Scientist: A tryptophan sits beside a histidine in a helix of our target, a PadR family transcriptional regulator. The site around it includes a short methionine-proline loop and several acidic side chains.

The target sequence is: MQFLILGLLLHGPLSAYELRKRFTAGISLFYAASLGGIQRALGVLEAQGRVTKEASAGPGRPKHLYAVTESGRAAWHDWMLSPITESDAEQIGLAKVYLLGSMPPEDRAEVVSLLRRRTAADLERLTALRAEIDATPIPERSRDVARFRRATLDYGIRAHELMVRWLDELESA

The starting binder is a nanobody: QLQLVESGGGLVQAGGSMRLSCAASRNVDGYSMGWHRQAPGKQRELVAKIYGTYIRYADSVKGRFTISRDNTKNTVYLQMNSLKVEDTAVYYCAAWDFSPPEYYWGQGTQVTVSS

This is the structural model for those sequences.
Amino acid sequence: MQFLILGLLLHGPLSAYELRKRFTAGISLFYAASLGGIQRALGVLEAQGRVTKEASAGPGRPKHLYAVTESGRAAWHDWMLSPITESDAEQIGLAKVYLLGSMPPEDRAEVVSLLRRRTAADLERLTALRAEIDATPIPERSRDVARFRRATLDYGIRAHELMVRWLDELESA
Amino acid sequence: QLQLVESGGGLVQAGGSMRLSCAASRNVDGYSMGWHRQAPGKQRELVAKIYGTYIRYADSVKGRFTISRDNTKNTVYLQMNSLKVEDTAVYYCAAWDFSPPEYYWGQGTQVTVSS
Repeated sequence: MQFLILGLLLHGPLSAYELRKRFTAGISLFYAASLGGIQRALGVLEAQGRVTKEASAGPGRPKHLYAVTESGRAAWHDWMLSPITESDAEQIGLAKVYLLGSMPPEDRAEVVSLLRRRTAADLERLTALRAEIDATPIPERSRDVARFRRATLDYGIRAHELMVRWLDELESA
Repeated sequence: QLQLVESGGGLVQAGGSMRLSCAASRNVDGYSMGWHRQAPGKQRELVAKIYGTYIRYADSVKGRFTISRDNTKNTVYLQMNSLKVEDTAVYYCAAWDFSPPEYYWGQGTQVTVSS
């Protein structure tokens, strides 16, 4: 969440409420966020010196705007160009693609290459797991349970195949 | 409006060294700074970039070229060692603004490496 917030702040200061609106507008399709979760992440980022709190200028209701610092922008940039180490590579991969337009064009291919490499490695592991499961005898009384558990693995394989093709299309665009 | 001015280009013999400088008209701490080059009949390509502690080189220049910056002078440098004829190009200083996401370019400086 923290790096996604840093990326959203690149385009100017936002309040926690405005950040929540950005998440609701499209990011929530792959990354759920509550206002409380955003506020906690902003607190951590402020303690790290990656954002600063600003009061809004001018008339009307005062609100806290958060601005990315140079340290925060650098941390976001390094994160974009890092391999994914998290277990849910799809969520993190989609977050990086969502922010990819803020990267220089010559760096976008490297980000996509890192995502493709991780996705392909995960697909290889899932395919190997399928082969192991398909080679394992299933007791009669366990066939229905095994069938639907096997179906979730099939979904995972299909999803990773889709993501590899989608990443290849992004490189071609 | 950010302006970038390259200097230090010229003619050099193969195996020689040259240092390019890029002076920025204002503070560039928030920019990803870099050098790109364009040889005749080729597309412009990244040579080196620097942003914070992140540094990247094109494979063709790794070990021979070094990018650095002096934030107190708003200046970015490219030290080019062991120059080859293939390094002949116009070298452009570039600054990437993350907001709005766009490049600022210098006018370029010619580097010519003779055999």

Colleague: Every verdict on binding comes from a prediction, as does every structure, so nothing here is measured. Residues are numbered sequentially along each chain, not by an antibody scheme.

Scientist: The first round is F98M. In CDR3, Phe98 rests against the target's Arg73, Trp76 and His77. Does methionine give the target a stronger predicted partner?

Colleague: No, a far weaker one, and the starting sequence remains the working design. The variant has no reliable modelled placement. A flexible chain probably cannot replace a flat ring among those large side chains.

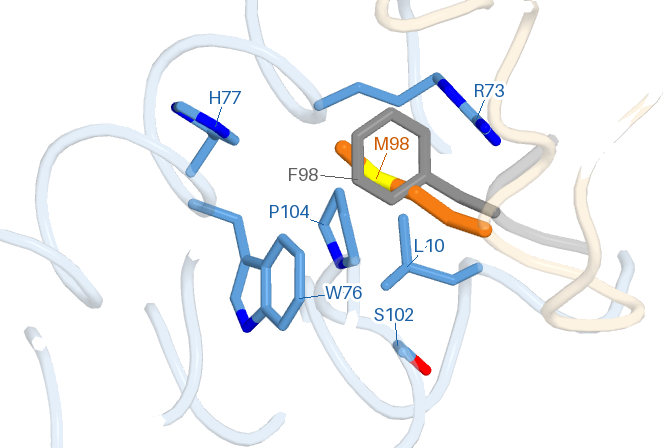
F98M near target Arg73, Trp76 and His77, with the old side chain gray, the new one orange and target residues blue. These views use one predicted model apiece and draw its polar contacts as dashes; some don't hold up in repeat predictions, and the text doesn't count them.

Scientist: F98T puts threonine in place of that same ring. Tell me whether it gains or loses predicted affinity.

Colleague: It loses a great deal, again with no dependable pose. Threonine is short and partly polar, so it likely leaves much of the ring's space empty.

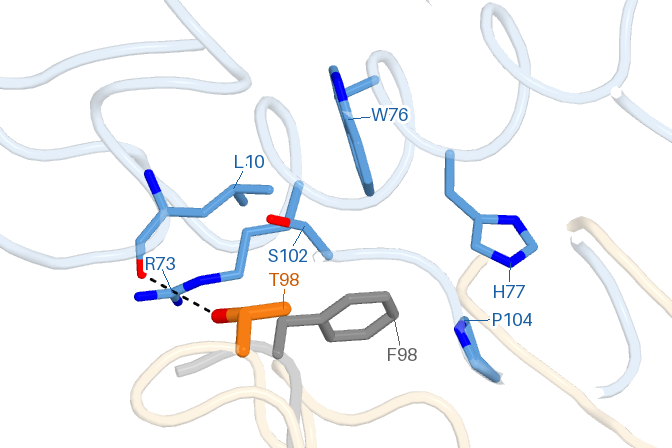
F98T beside target Arg73, Trp76 and His77.

Scientist: In CDR2, Arg56 forms a salt bridge with target Asp107 and a hydrogen bond to the backbone of Glu106. Is R56L expected to bind worse than the working design?

Colleague: No, they're comparable, and arginine stays. Leucine only grazes those two residues, but the binder's Lys49 gains packing and a salt bridge with target Glu106, and its Phe98 meets target Pro104. Those gains may offset the loss.

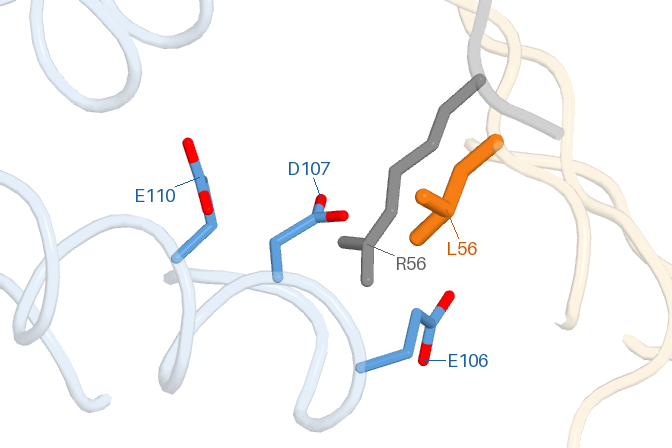
R56L with target Glu106, Asp107 and Glu110.

Scientist: Is R56Y, replacing the same salt-bridging arginine, a gain-of-affinity mutation?

Colleague: No, it sharply reduces predicted affinity, and no convincing complex emerges. Since leucine is tolerated, lost charge alone is an unlikely cause. The rigid, bulky ring may not fit here.

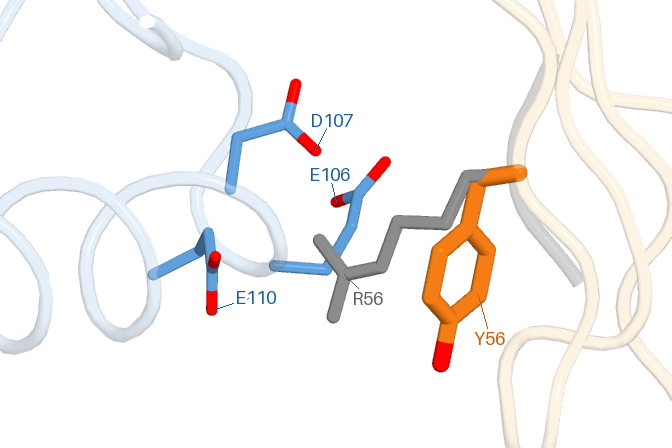
R56Y with target Glu106, Asp107 and Glu110.

Scientist: In CDR1, Asp29 lies near target Glu70, and both are negative. Up, down or flat: predicted binding after D29I?

Colleague: Up, so D29I enters the working design. Isoleucine only brushes Glu70, while the binder's Tyr51 gains a hydrogen bond to that glutamate and its Lys49 gains a salt bridge with target Glu106. Relief of charge repulsion seems a likelier cause than packing by the isoleucine.

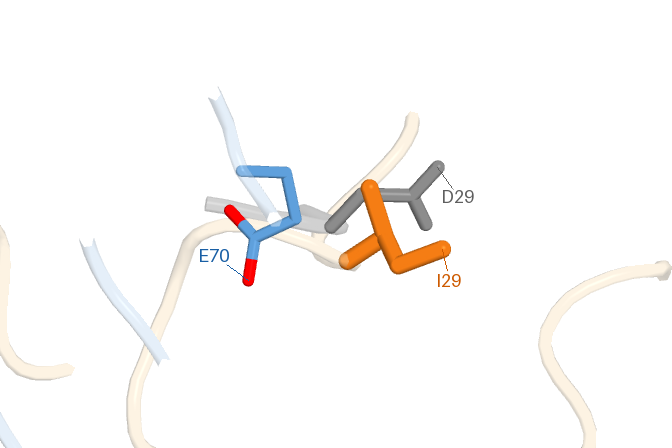
D29I next to target Glu70.

Scientist: Tyr54 in CDR2 lies against target His77 and Leu81. For predicted binding, is Y54L an upgrade or a downgrade?

Colleague: A large downgrade, with no trustworthy pose to inspect. Leucine is hydrophobic, but it may lack the reach and broad face needed to cover two residues a helical turn apart.

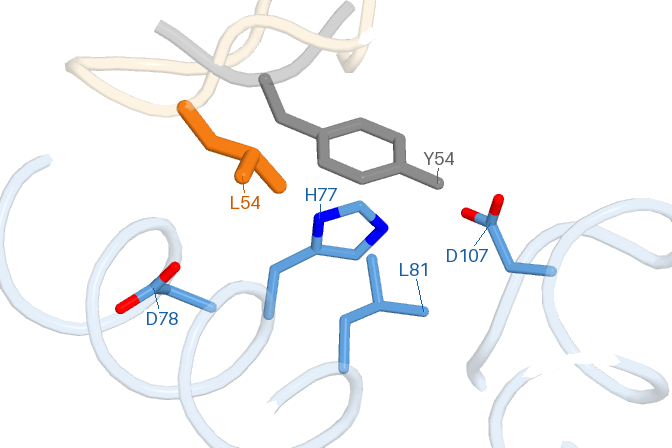
Y54L near target His77, Asp78 and Leu81.

Scientist: Trp96 in CDR3 covers the target from Ser102 through Pro105 and hydrogen-bonds to the Ser102 backbone. Does W96R make a stronger partner than the working design?

Colleague: No, a far weaker one is predicted, and its position on the target is uncertain. Arginine can donate hydrogen bonds too, but it probably cannot reproduce the wide ring surface that suits a proline-rich stretch.

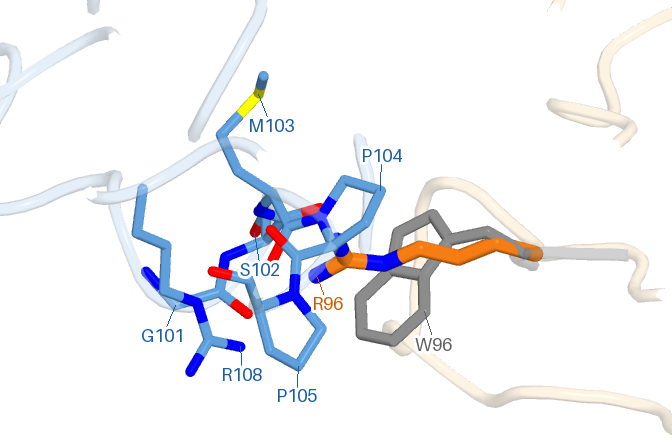
W96R, laid onto the earlier design's pose, with target Ser102, Met103, Pro104 and Pro105.

Scientist: Gly30 in CDR1 has only glancing contact with target Glu70 and Arg73. Does G30W gain or lose affinity?

Colleague: It loses predicted affinity. Tryptophan settles against target Thr69, Glu70 and Arg73, but the hydrogen bond from the binder's Tyr51 to Glu70 disappears. The added bulk may disturb a neighbouring interaction worth more than the new contact.

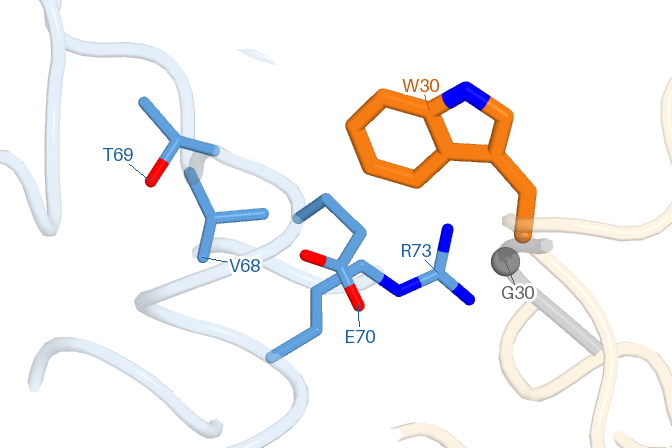
G30W beside target Thr69, Glu70 and Arg73.

Scientist: Besides bonding to Glu70, the binder's Tyr51 leans on target Arg73, Ala74 and His77. Is Y51W worse at binding in the prediction?

Colleague: Yes, worse. Tryptophan lies against target Trp76, His77 and Pro104 instead. The binder's Phe98 leaves His77 for target Leu10, His11 and Ser102, while its Leu46 and Ser99 lose their respective contacts with target Glu106 and Leu10. The larger ring seems to push the interface into a less favorable arrangement.

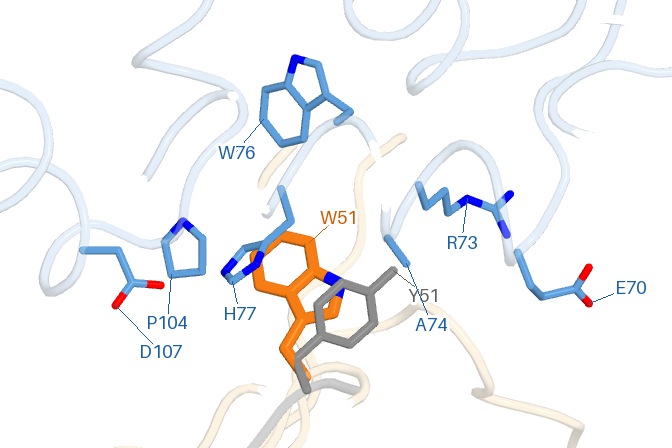
Y51W among target Glu70, Arg73, Trp76, His77 and Pro104.

Scientist: Ser32 in CDR1 has no consistent contact with the target. Is S32I a gain-of-affinity mutation?

Colleague: Yes, predicted affinity improves greatly, and S32I is carried forward. Isoleucine reaches target Pro104, and the binder's Phe98 and Ser99 gain hydrogen bonds with target His11. Some contacts go, including Phe98 against target His77 and the hydrogen bond from the binder's Arg56 to target Glu106. Plausibly, the branched hydrocarbon fills a gap beside the nonpolar proline ring.

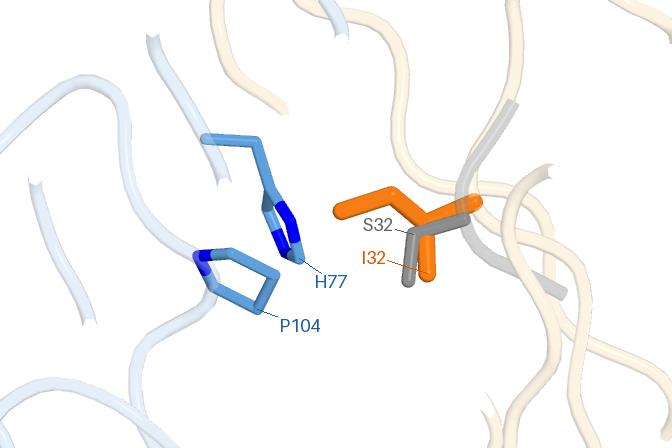
S32I with target His77 and Pro104.

Scientist: The binder's Trp96 still spans target Ser102 through Pro105. Is computed binding up, down or flat after W96E?

Colleague: Far down, and the variant cannot be placed with confidence. Both charges now fare badly here, which suggests that losing the large ring is the common problem.

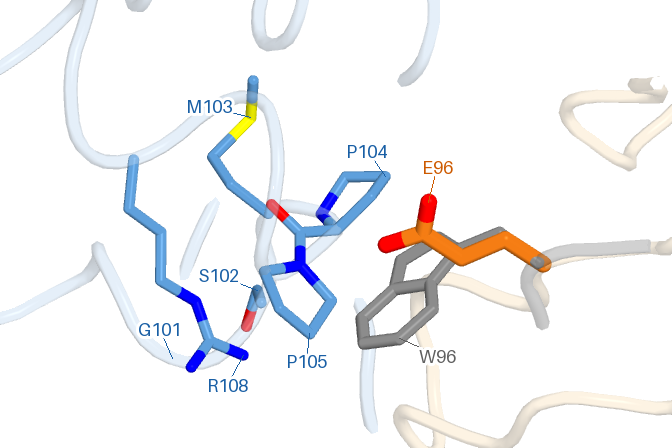
W96E, laid onto the earlier design's pose, with target Ser102, Met103, Pro104 and Pro105.

Scientist: G30Q changes the binder glycine that skims target Glu70 and Arg73. Is it a predicted upgrade or downgrade?

Colleague: Neither; it is a sideways move, so glycine stays. Glutamine touches the same pair just as lightly. It can probably bend out of the way more easily than tryptophan.

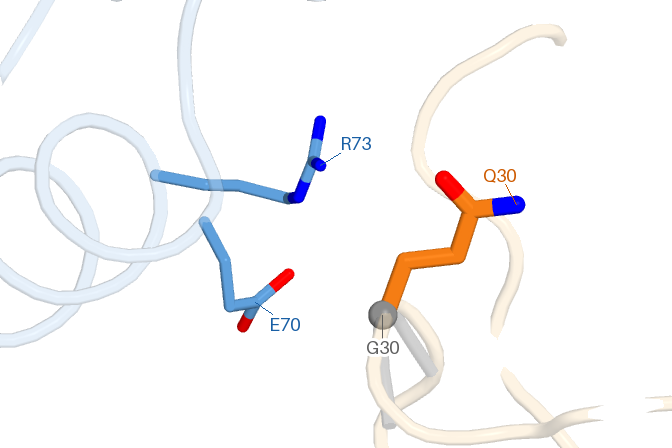
G30Q near target Glu70 and Arg73.

Scientist: Pro100 in CDR3 makes no lasting contact with the target. Does P100L give the target a stronger partner?

Colleague: Yes, a stronger predicted partner, and it joins the working design. Leucine itself hardly reaches target His11. However, the binder's Phe98 returns to target His77, and its Arg56 regains the bond to target Glu106. The backbone of binder Ser99 now bonds to His11, replacing the loop's earlier hydrogen bonds there. Removing proline's constraint may let CDR3 settle better.

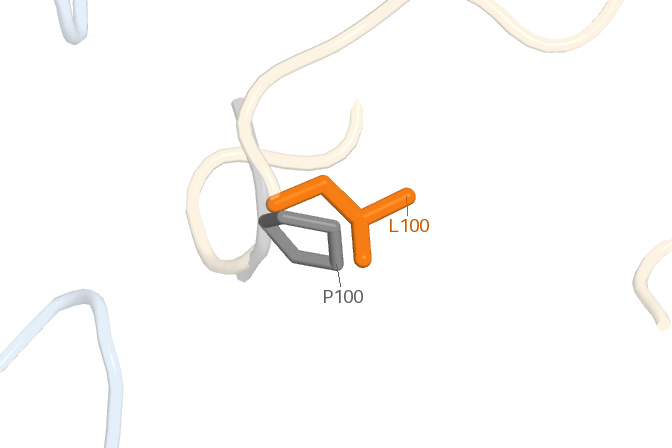
P100L, with no target residue close enough to be drawn.

Scientist: The binder's Phe98 now nestles among target Leu10, Arg73, Trp76 and His77. Is F98Y, which adds a hydroxyl, predicted to bind worse?

Colleague: Yes, far worse. Tyrosine keeps the other contacts but loses His77, and the binder's Tyr51 gives up target Glu70 and hydrogen-bonds to His77. Taken with methionine and threonine, this suggests a snug site that suits a ring with no polar tip.

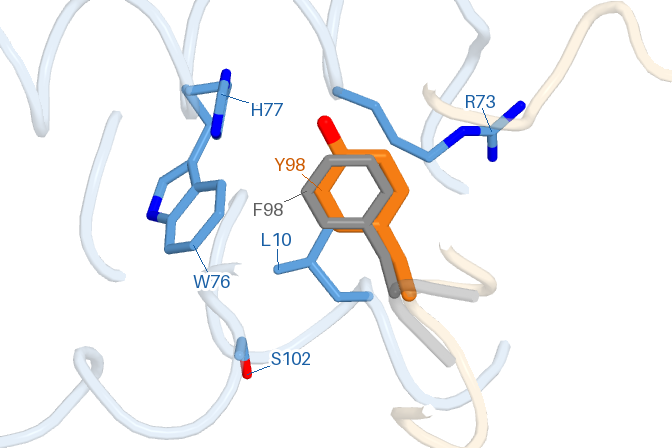
F98Y among target Leu10, Arg73, Trp76 and His77.

Scientist: The binder's Arg56 again holds target Asp107 and the Glu106 backbone. Does R56K bring a gain in affinity?

Colleague: No, predicted affinity is about unchanged, and arginine is kept. Lysine loses the backbone bond but forms salt bridges with target Asp107 and Glu110, apparently an even trade.

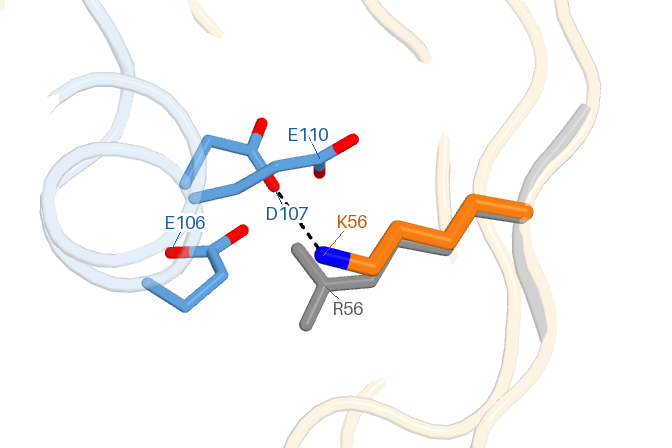
R56K with target Glu106, Asp107 and Glu110.

Scientist: The binder's Tyr51 lies along target Glu70, Arg73, Ala74 and His77, hydrogen-bonding to Glu70 and the Ala74 backbone. Up, down or flat after Y51S?

Colleague: Predicted binding goes steeply down. Serine keeps only a faint contact with Ala74. New salt bridges, from binder Arg56 to target Glu110 and from binder Arg69 to target Glu70, do not appear to compensate. Serine seems too small for this position, and tryptophan too large.

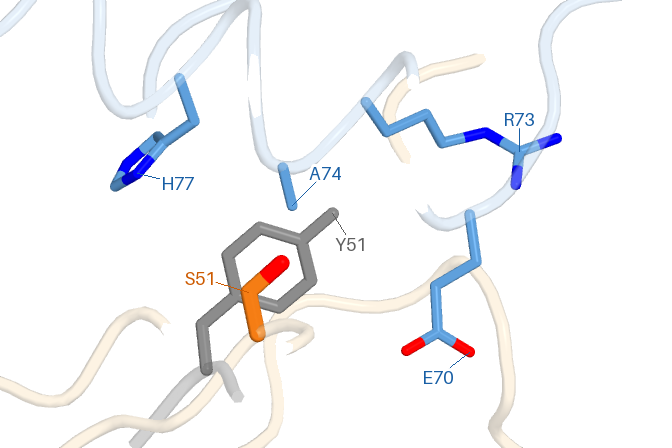
Y51S beside target Glu70, Arg73, Ala74 and His77.

Scientist: The binder's Gly30 remains at the fringe of target Glu70 and Arg73. Is G30S an upgrade or a downgrade?

Colleague: Neither, by the prediction, so it is not adopted. Serine makes the same marginal contacts and, like glutamine, seems to fit without adding anything useful.

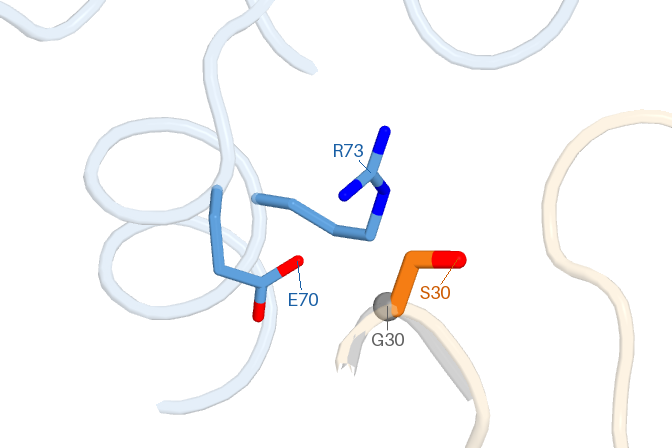
G30S near target Glu70 and Arg73.

Scientist: Pro101 in CDR3 sits against target His11 and Ser102. Does P101A make a stronger predicted partner?

Colleague: No, an equivalent one, and proline stays. Alanine only skims target His11, Gly101 and Ser102, so the proline's packing probably contributes little.

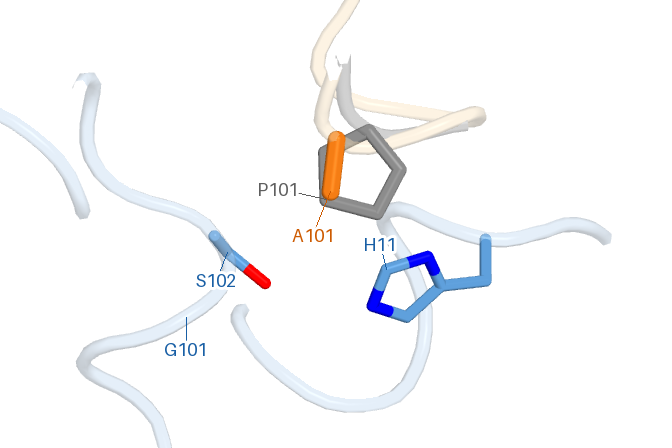
P101A with target His11, Gly101 and Ser102.

Scientist: Which design comes out best overall?

Colleague: The one carrying D29I, S32I and P100L. It is predicted to bind far better than the start, with a confidently modelled interface.

Its sequence is: QLQLVESGGGLVQAGGSMRLSCAASRNVIGYIMGWHRQAPGKQRELVAKIYGTYIRYADSVKGRFTISRDNTKNTVYLQMNSLKVEDTAVYYCAAWDFSLPEYYWGQGTQVTVSS

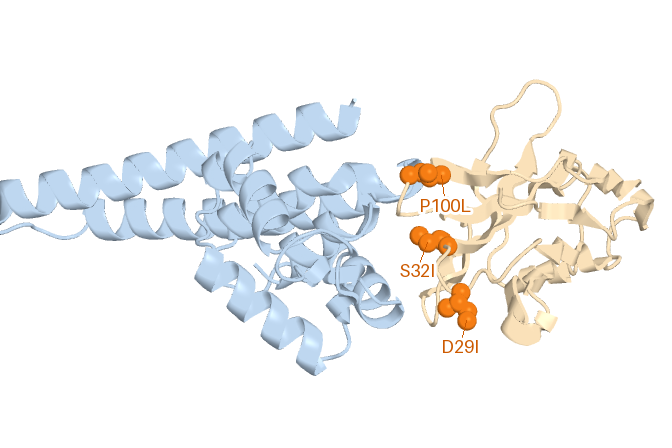
The whole final complex, with the target pale blue, the binder pale orange and the side chains changed by D29I, S32I and P100L as orange spheres.

Scientist: What does this target want from a binder?

Colleague: The predictions favor an interface carried by closely fitted aromatic side chains. On the binder, that means phenylalanine at 98 against target Trp76 and its neighbours, tyrosines at 51 and 54 along the helix from Glu70 to Leu81, and tryptophan at 96 across Ser102 through Pro105.

Around that core, they favor an uncharged residue such as isoleucine at binder position 29 near target Glu70, a branched hydrophobic one at 32 against target Pro104, and leucine over proline at 100. All three gains come from positions that had little useful contact to lose. The binder's Lys49 and Arg56 complement the target's acidic Glu106 and Asp107, although position 56 also accepts lysine or leucine, and position 101 tolerates alanine.

The predictions argue against a negative charge facing target Glu70, bulky rings at binder positions 30 and 56, and a charged residue at 96. They also disfavor every tested replacement of the core aromatics, even one that adds only a hydroxyl.